User: The target is a bacterial Roadblock/LAMTOR2 domain-containing protein.

Target sequence: MFQAVLKEVVENTEGGIATLLMDFEGIPVDSYSKPGAAFDITTIGAEFSVVLKSIQRAAEMLDAGNAAEIAIQAEKVTTLIRVVNNSYFVAFSMTPDANIGKARYLLRTKVPVLLKELA

Starting nanobody: EVQLVESGGGLVQPGGSLRLSCAASGFTFSDHLMSWVRQAPGKGLEWVAVILPNTGRADYVDSVKGRFTISRDNAKKSLYLQMNSLRAEDTAVYYCARIGVDYEERVFEIDVRGQGTLVTVSS

The predicted pose of the binder on its target:
Amino acid sequence: MFQAVLKEVVENTEGGIATLLMDFEGIPVDSYSKPGAAFDITTIGAEFSVVLKSIQRAAEMLDAGNAAEIAIQAEKVTTLIRVVNNSYFVAFSMTPDANIGKARYLLRTKVPVLLKELA
Amino acid sequence: EVQLVESGGGLVQPGGSLRLSCAASGFTFSDHLMSWVRQAPGKGLEWVAVILPNTGRADYVDSVKGRFTISRDNAKKSLYLQMNSLRAEDTAVYYCARIGVDYEERVFEIDVRGQGTLVTVSS
Repeated sequence: MFQAVLKEVVENTEGGIATLLMDFEGIPVDSYSKPGAAFDITTIGAEFSVVLKSIQRAAEMLDAGNAAEIAIQAEKVTTLIRVVNNSYFVAFSMTPDANIGKARYLLRTKVPVLLKELA
Repeated sequence: EVQLVESGGGLVQPGGSLRLSCAASGFTFSDHLMSWVRQAPGKGLEWVAVILPNTGRADYVDSVKGRFTISRDNAKKSLYLQMNSLRAEDTAVYYCARIGVDYEERVFEIDVRGQGTLVTVSS
């Protein structure tokens, strides 16, 4: 069920690599990786939950409200992390030259579909 | 263009100290949250410390509290990490990170595109 949506996000973003639906405790729900992906997003998924928790603490220090989204721009990969609800998030990894604006749009429009299936 | 250049890494014995530096350019340094992140061999990125632009308030991952101190010099556009009482598990490549915040959308943009500086803690 979730994998069709996760696949759509990856396949409709040039440079998309993989998506992961995970809870805040670091337990994966589902994922999709493009064939031939250089890394397994589920192997590093727990680190994304730790990063999200750390950013939520920084948001509290700033009095900025809870973070809704994190974008991590590194030399070899860009990762978007989008909060789905109080329990789940989606991580979407892509090449650094990917269109991050389109990737954001796709995540934001498809997350409500995931939320309905999680309810 | 944004540039973040890390330095100060090296080989040190357990219990030793190192001071990391990050020279920043291409953006208004004083307006941004800054952070240190690290990557141990075969592991993902671990958030180490963050420092606010205005107040200088800082926060740390529990494993380094009391041992590491993050600081910044806005006039020199520089970020620092003083690392004391180093342990083998602190061995990693350390990266300087810039954090941008879109308060309206609650989006945190983290840029970690520097080369990093290697810290090896070994007897």

Reply: All structures and binding outcomes here are computed predictions, not experimental findings.

User: Numbering each chain sequentially, how does the binder compare with the starting sequence after R106I in CDR3?

Reply: It is predicted to bind worse. Binder Arg106 hydrogen-bonds to the backbone of target Asn66 and pairs backbone to backbone with Ala68 and Glu69. Isoleucine rests against target Asn66 and Ala67 but keeps only the Ala68 bond, and that packing probably cannot repay the lost hydrogen bonds.

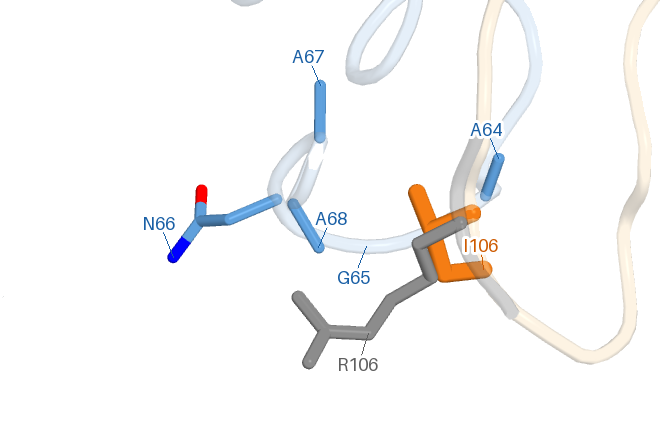
R106I beside target Asn66, Ala67 and Ala68, with the old side chain gray, the new one orange and the target blue. Throughout, dashed lines are the polar contacts of just the one model drawn; the text goes by what most predictions agree on, which may be fewer bonds.

User: Is the Y103M+F108I variant an improvement?

Reply: No, it is a predicted step backward. In CDR3, Met103 touches target Ala64 as tyrosine did. Binder Ile108 keeps phenylalanine's contacts with target Ile55 and Ala67 but no longer reaches Ala59. It may underfill this hydrophobic patch, though either swap could be responsible.

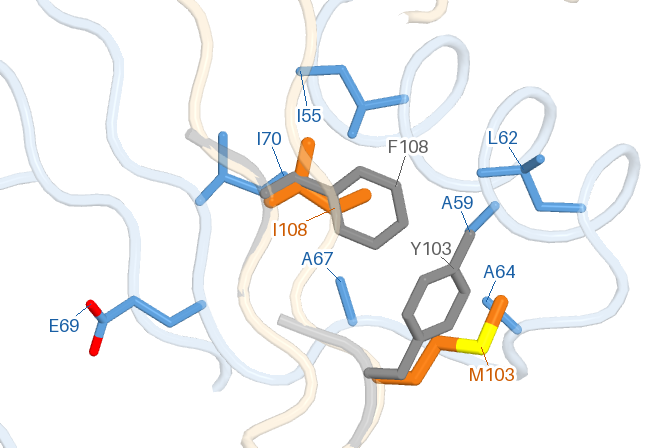
Y103M+F108I near target Ile55, Ala59, Ala64 and Ala67.

User: Is Y103F+F108Y likely to strengthen binding?

Reply: No, it is predicted to be about neutral, so the parent sequence, the best so far, stays. Binder Phe103 keeps target Ala64 and adds Leu62, while binder Tyr108 reproduces the old contacts. Keeping both rings seems to preserve the fit.

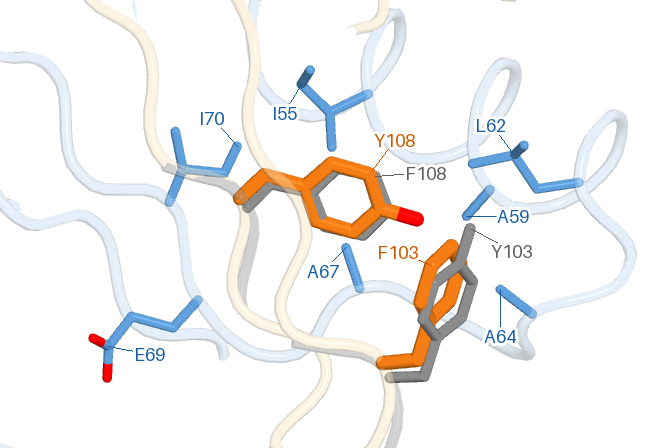
Y103F+F108Y near target Ile55, Ala59, Leu62 and Ala64.

User: True or false: V107R+I110V strengthens binding.

Reply: False; modelled binding gets weaker. In CDR3, Val107 lies against target Glu69. Arginine adds a salt bridge there but also approaches the like charge of target Arg104. Shortening binder Ile110 to valine loses target Ile55 and Ile70, leaving Ile72. Repulsion and lost packing could both contribute.

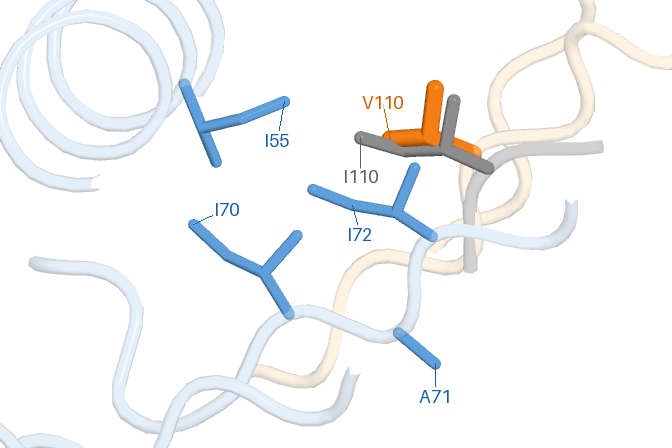
I110V near target Ile55, Ile70 and Ile72.

User: Following E105D+R106Y, how does the binder compare with the parent sequence?

Reply: It is predicted to bind far worse. In CDR3, Asp105 retains glutamate's salt bridge to target Arg108. Binder Tyr106 keeps its backbone pairing but leans on target Ala64 and Ala67, giving up the hydrogen bond to Asn66. That echoes R106I, although the shorter acid may also matter.

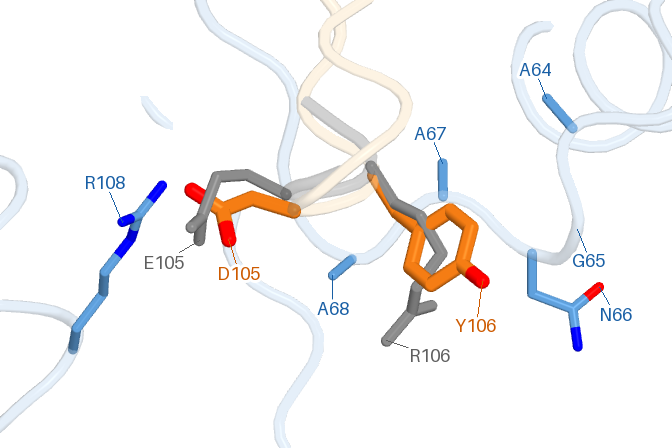
E105D+R106Y near target Ala64, Asn66, Ala67 and Arg108.

User: Does G100V+D111Y improve on the parent sequence?

Reply: Yes, it is a predicted improvement, and both CDR3 swaps carry forward. Binder Asp111 only grazes target Gln73, whereas tyrosine lays a broad side chain against it. Binder position 100 makes no lasting target contact before or after. Valine might stiffen the loop, but the two effects cannot be separated.

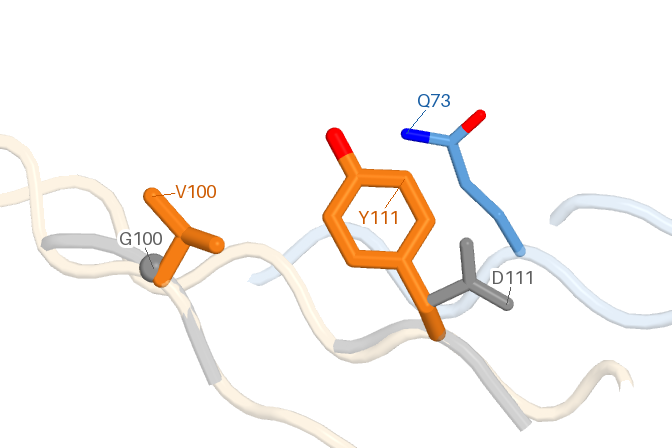
G100V+D111Y with target Gln73.

User: Is L52Y likely to strengthen binding?

Reply: No, it is expected to weaken it. At this CDR2 position, leucine and tyrosine both sit against Met61 and Leu62 on a target helix, so the contacts do not explain the decline.

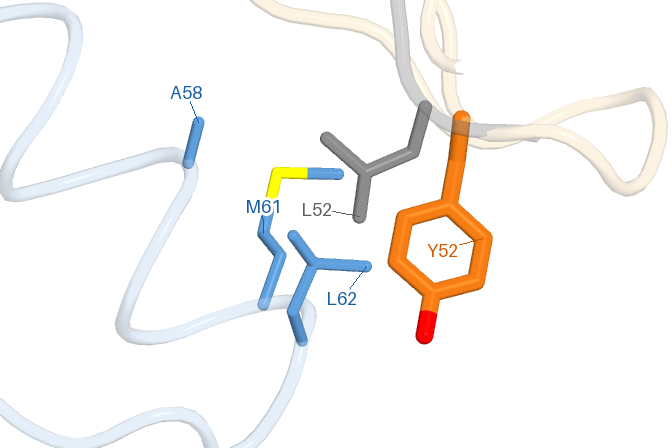
L52Y near target Ala58, Met61 and Leu62.

User: True or false: F108Y alone strengthens binding.

Reply: True, predicted binding improves, and Tyr108 joins the parent sequence. Like phenylalanine, it nestles against target Ile55, Ala59 and Ala67 and pairs with the backbone of Glu69 and Ala71. Binder Arg106 gains contact with target Ala67, but little else explains the benefit. The earlier neutral result came with Y103F and a different parent sequence, either of which might have masked it.

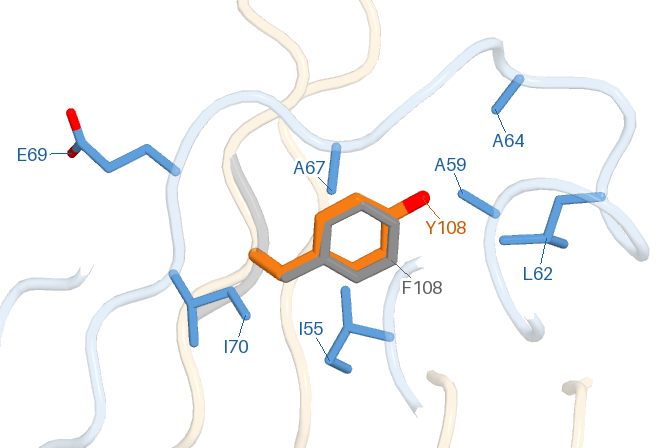
F108Y near target Ile55, Ala59 and Ala67.

User: How does the binder fare after D59Y?

Reply: It is predicted to bind worse than the parent sequence. Asp59 in CDR2 forms a salt bridge with target Arg57. Tyrosine touches target Ser54 and Arg57 but has no charge to offer. That packing, plus a new hydrogen bond from binder Tyr111 to target Gln73, apparently falls short of compensating.

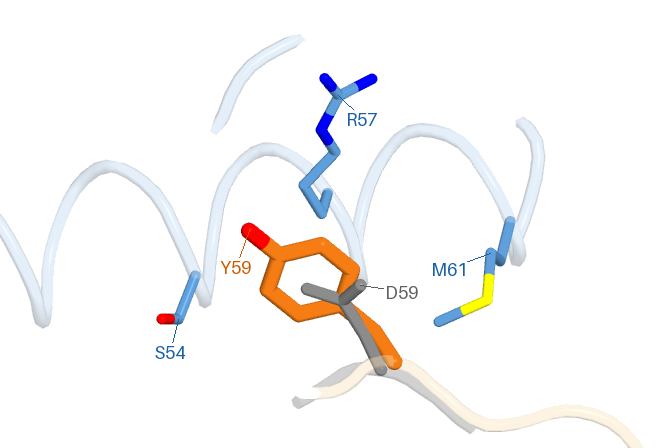
D59Y near target Ser54, Arg57 and Met61.

User: Is the V107D+Y108L variant an improvement?

Reply: No, it is a large predicted step backward. No reliable bound arrangement emerges, so the new contacts are unknown. Binder Asp107 would put a negative charge where valine meets target Glu69, and binder Leu108 removes the ring beside target Ile55. Either could plausibly disrupt the interface.

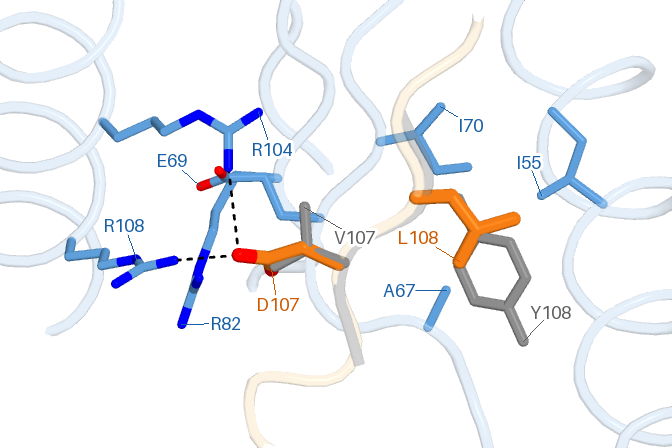
V107D+Y108L with target Ile55, Ala67 and Glu69.

User: Is Y108K likely to strengthen binding?

Reply: No, it is expected to weaken it greatly. Again the binder cannot be placed with confidence. Lysine would bring a charge into the nonpolar patch of target Ile55, Ala59 and Ala67 that tyrosine covers, which is probably costly.

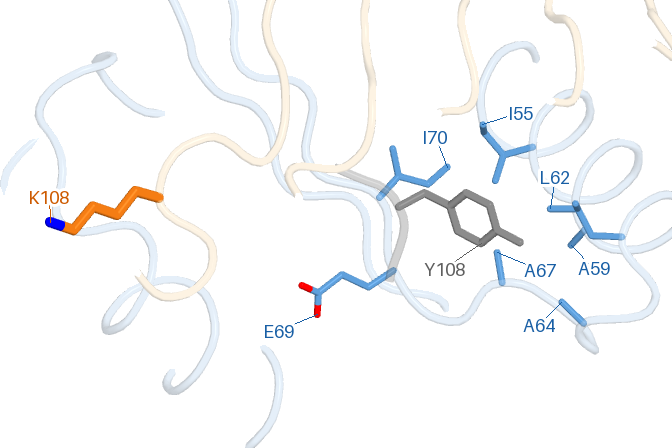
Y108K laid onto the parent sequence's pose, near target Ile55, Ala59 and Ala67.

User: True or false: I110L strengthens binding.

Reply: False; computed binding gets weaker. Leucine keeps the backbone bonds to target Ala71 and Gln73 but loses isoleucine's packing against Ile55, Ile70 and Ile72. Binder Trp47 also loses target Ile55, and gains elsewhere, such as binder Asp59 meeting target Met61, do not make up the difference. Leucine and isoleucine are the same size, so branching seems to matter.

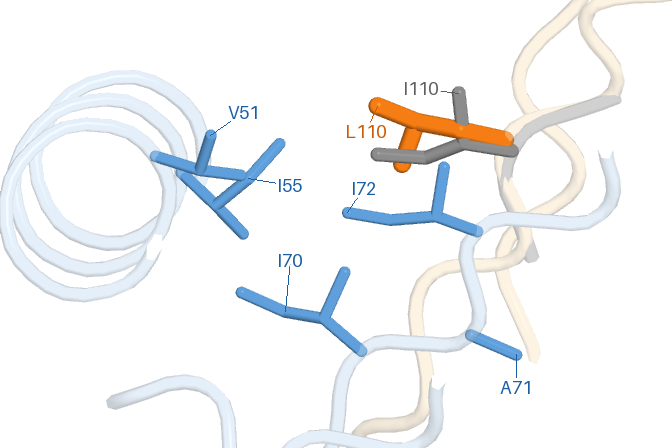
I110L near target Ile55, Ile70 and Ile72.

User: Following I99F+R106S, how does the binder compare with the parent sequence?

Reply: It is predicted to bind far worse. In CDR3, Phe99 settles against target Ile55, which isoleucine only brushed. Binder Ser106 keeps arginine's packing and backbone pairing but lacks the bond to target Asn66. All three replacements of binder Arg106 share that loss, making it a likely contributor, though the bulkier Phe99 may also hurt.

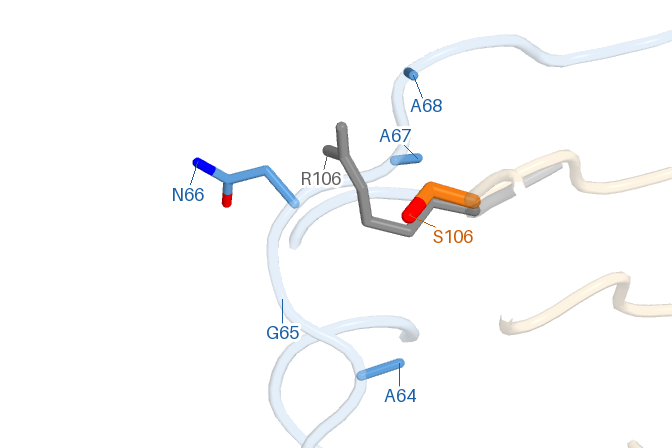
R106S near target Asn66, Ala67 and Ala68.

User: Is D59V+V112L an improvement?

Reply: No, it is predicted to be on par and is not kept. Binder Val59 trades the salt bridge for packing along target Ser54, Arg57, Ala58 and Met61. In CDR3, Leu112 keeps valine's backbone bond to target Gln73 and contact with Ala74. Val59 touches more of the helix than Tyr59 did, which may offset the lost charge pair, though Leu112 could also help.

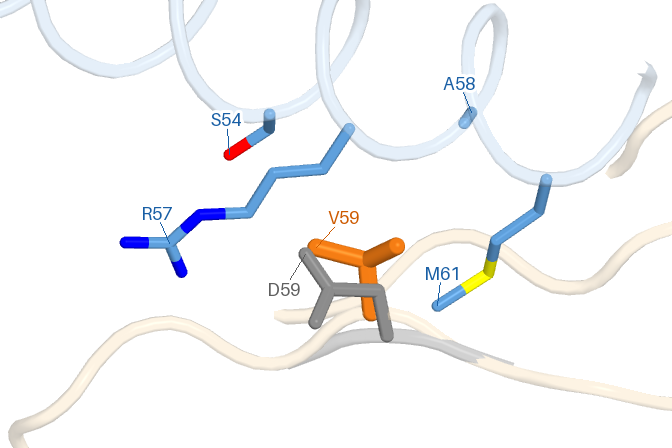
D59V near target Ser54, Arg57, Ala58 and Met61.

User: Is I110T likely to strengthen binding?

Reply: No, it is expected to weaken it greatly. Threonine keeps the backbone bonds to target Ala71 and Gln73 but loses the packing against Ile55, Ile70 and Ile72, and binder Trp47 loses contact with target Ser54. A small polar side chain probably suits this hydrophobic cluster poorly.

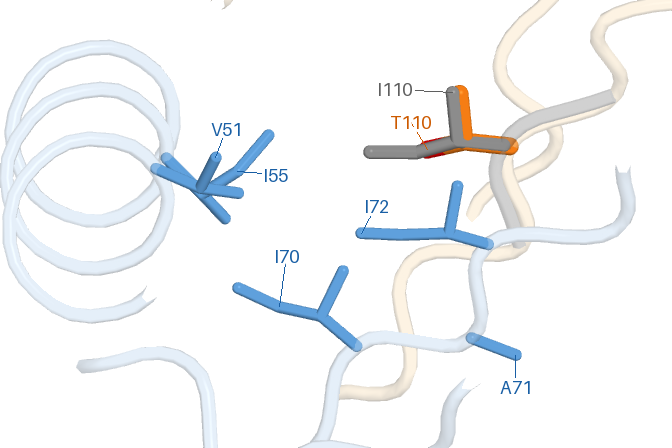
I110T near target Ile55, Ile70 and Ile72.

User: True or false: R57K+E109N strengthens binding.

Reply: True, predicted binding improves, and both swaps carry forward. In the binder's CDR2, Lys57 rests on target Met61 as arginine did. In CDR3, Glu109 has a salt bridge to target Arg104 and a hydrogen bond to Gln73, while asparagine only hydrogen-bonds to Arg104. The backbone of binder Trp47 gains a hydrogen bond to target Glu47. These changes do not clearly explain the gain, and neither swap can take sole credit.

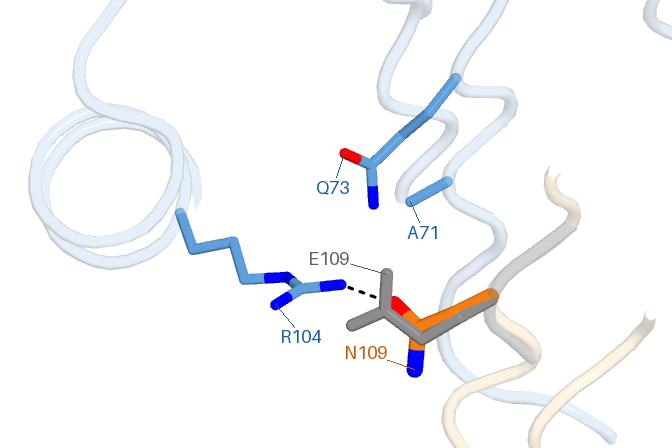
E109N near target Ala71, Gln73 and Arg104.

User: Which design is best overall?

Reply: The design carrying R57K+G100V+F108Y+E109N+D111Y. It has a confidently modelled interface and is predicted to bind far better than the start.

Final sequence: EVQLVESGGGLVQPGGSLRLSCAASGFTFSDHLMSWVRQAPGKGLEWVAVILPNTGKADYVDSVKGRFTISRDNAKKSLYLQMNSLRAEDTAVYYCARIVVDYEERVYNIYVRGQGTLVTVSS

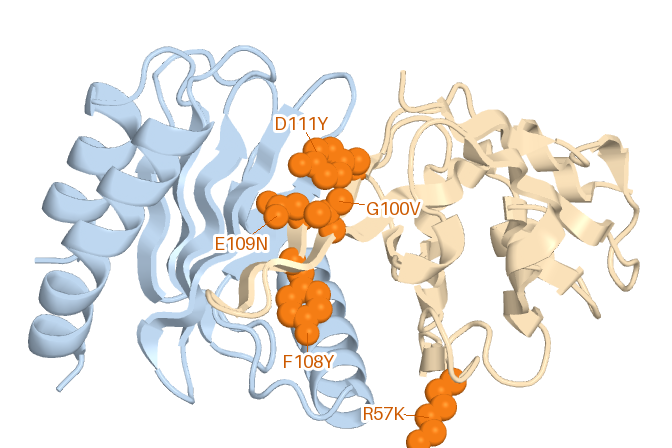
The final complex, with the target pale blue, the binder pale orange and changed side chains as orange spheres.

User: What does this target want from a binder?

Reply: The predictions favor a CDR3 that pairs its backbone along target Ala68 to Gln73 through binder positions 106, 108, 110 and 112. They favor arginine at 106 to reach target Asn66, an aromatic ring at 108, preferably tyrosine, and isoleucine at 110 against the target's isoleucine cluster. Binder Trp47, Leu52 and Asp59 cover the neighboring helix. Binder Val100 with Tyr111, and Lys57 with Asn109, are supported only as pairs.

On the binder, the predictions disfavor replacing Arg106, putting lysine at 108, reshaping 110 or making it polar, and placing tyrosine at 52 or 59. Charges at 107 and aliphatic residues at 108 also look unfavorable, though they appear only alongside other swaps.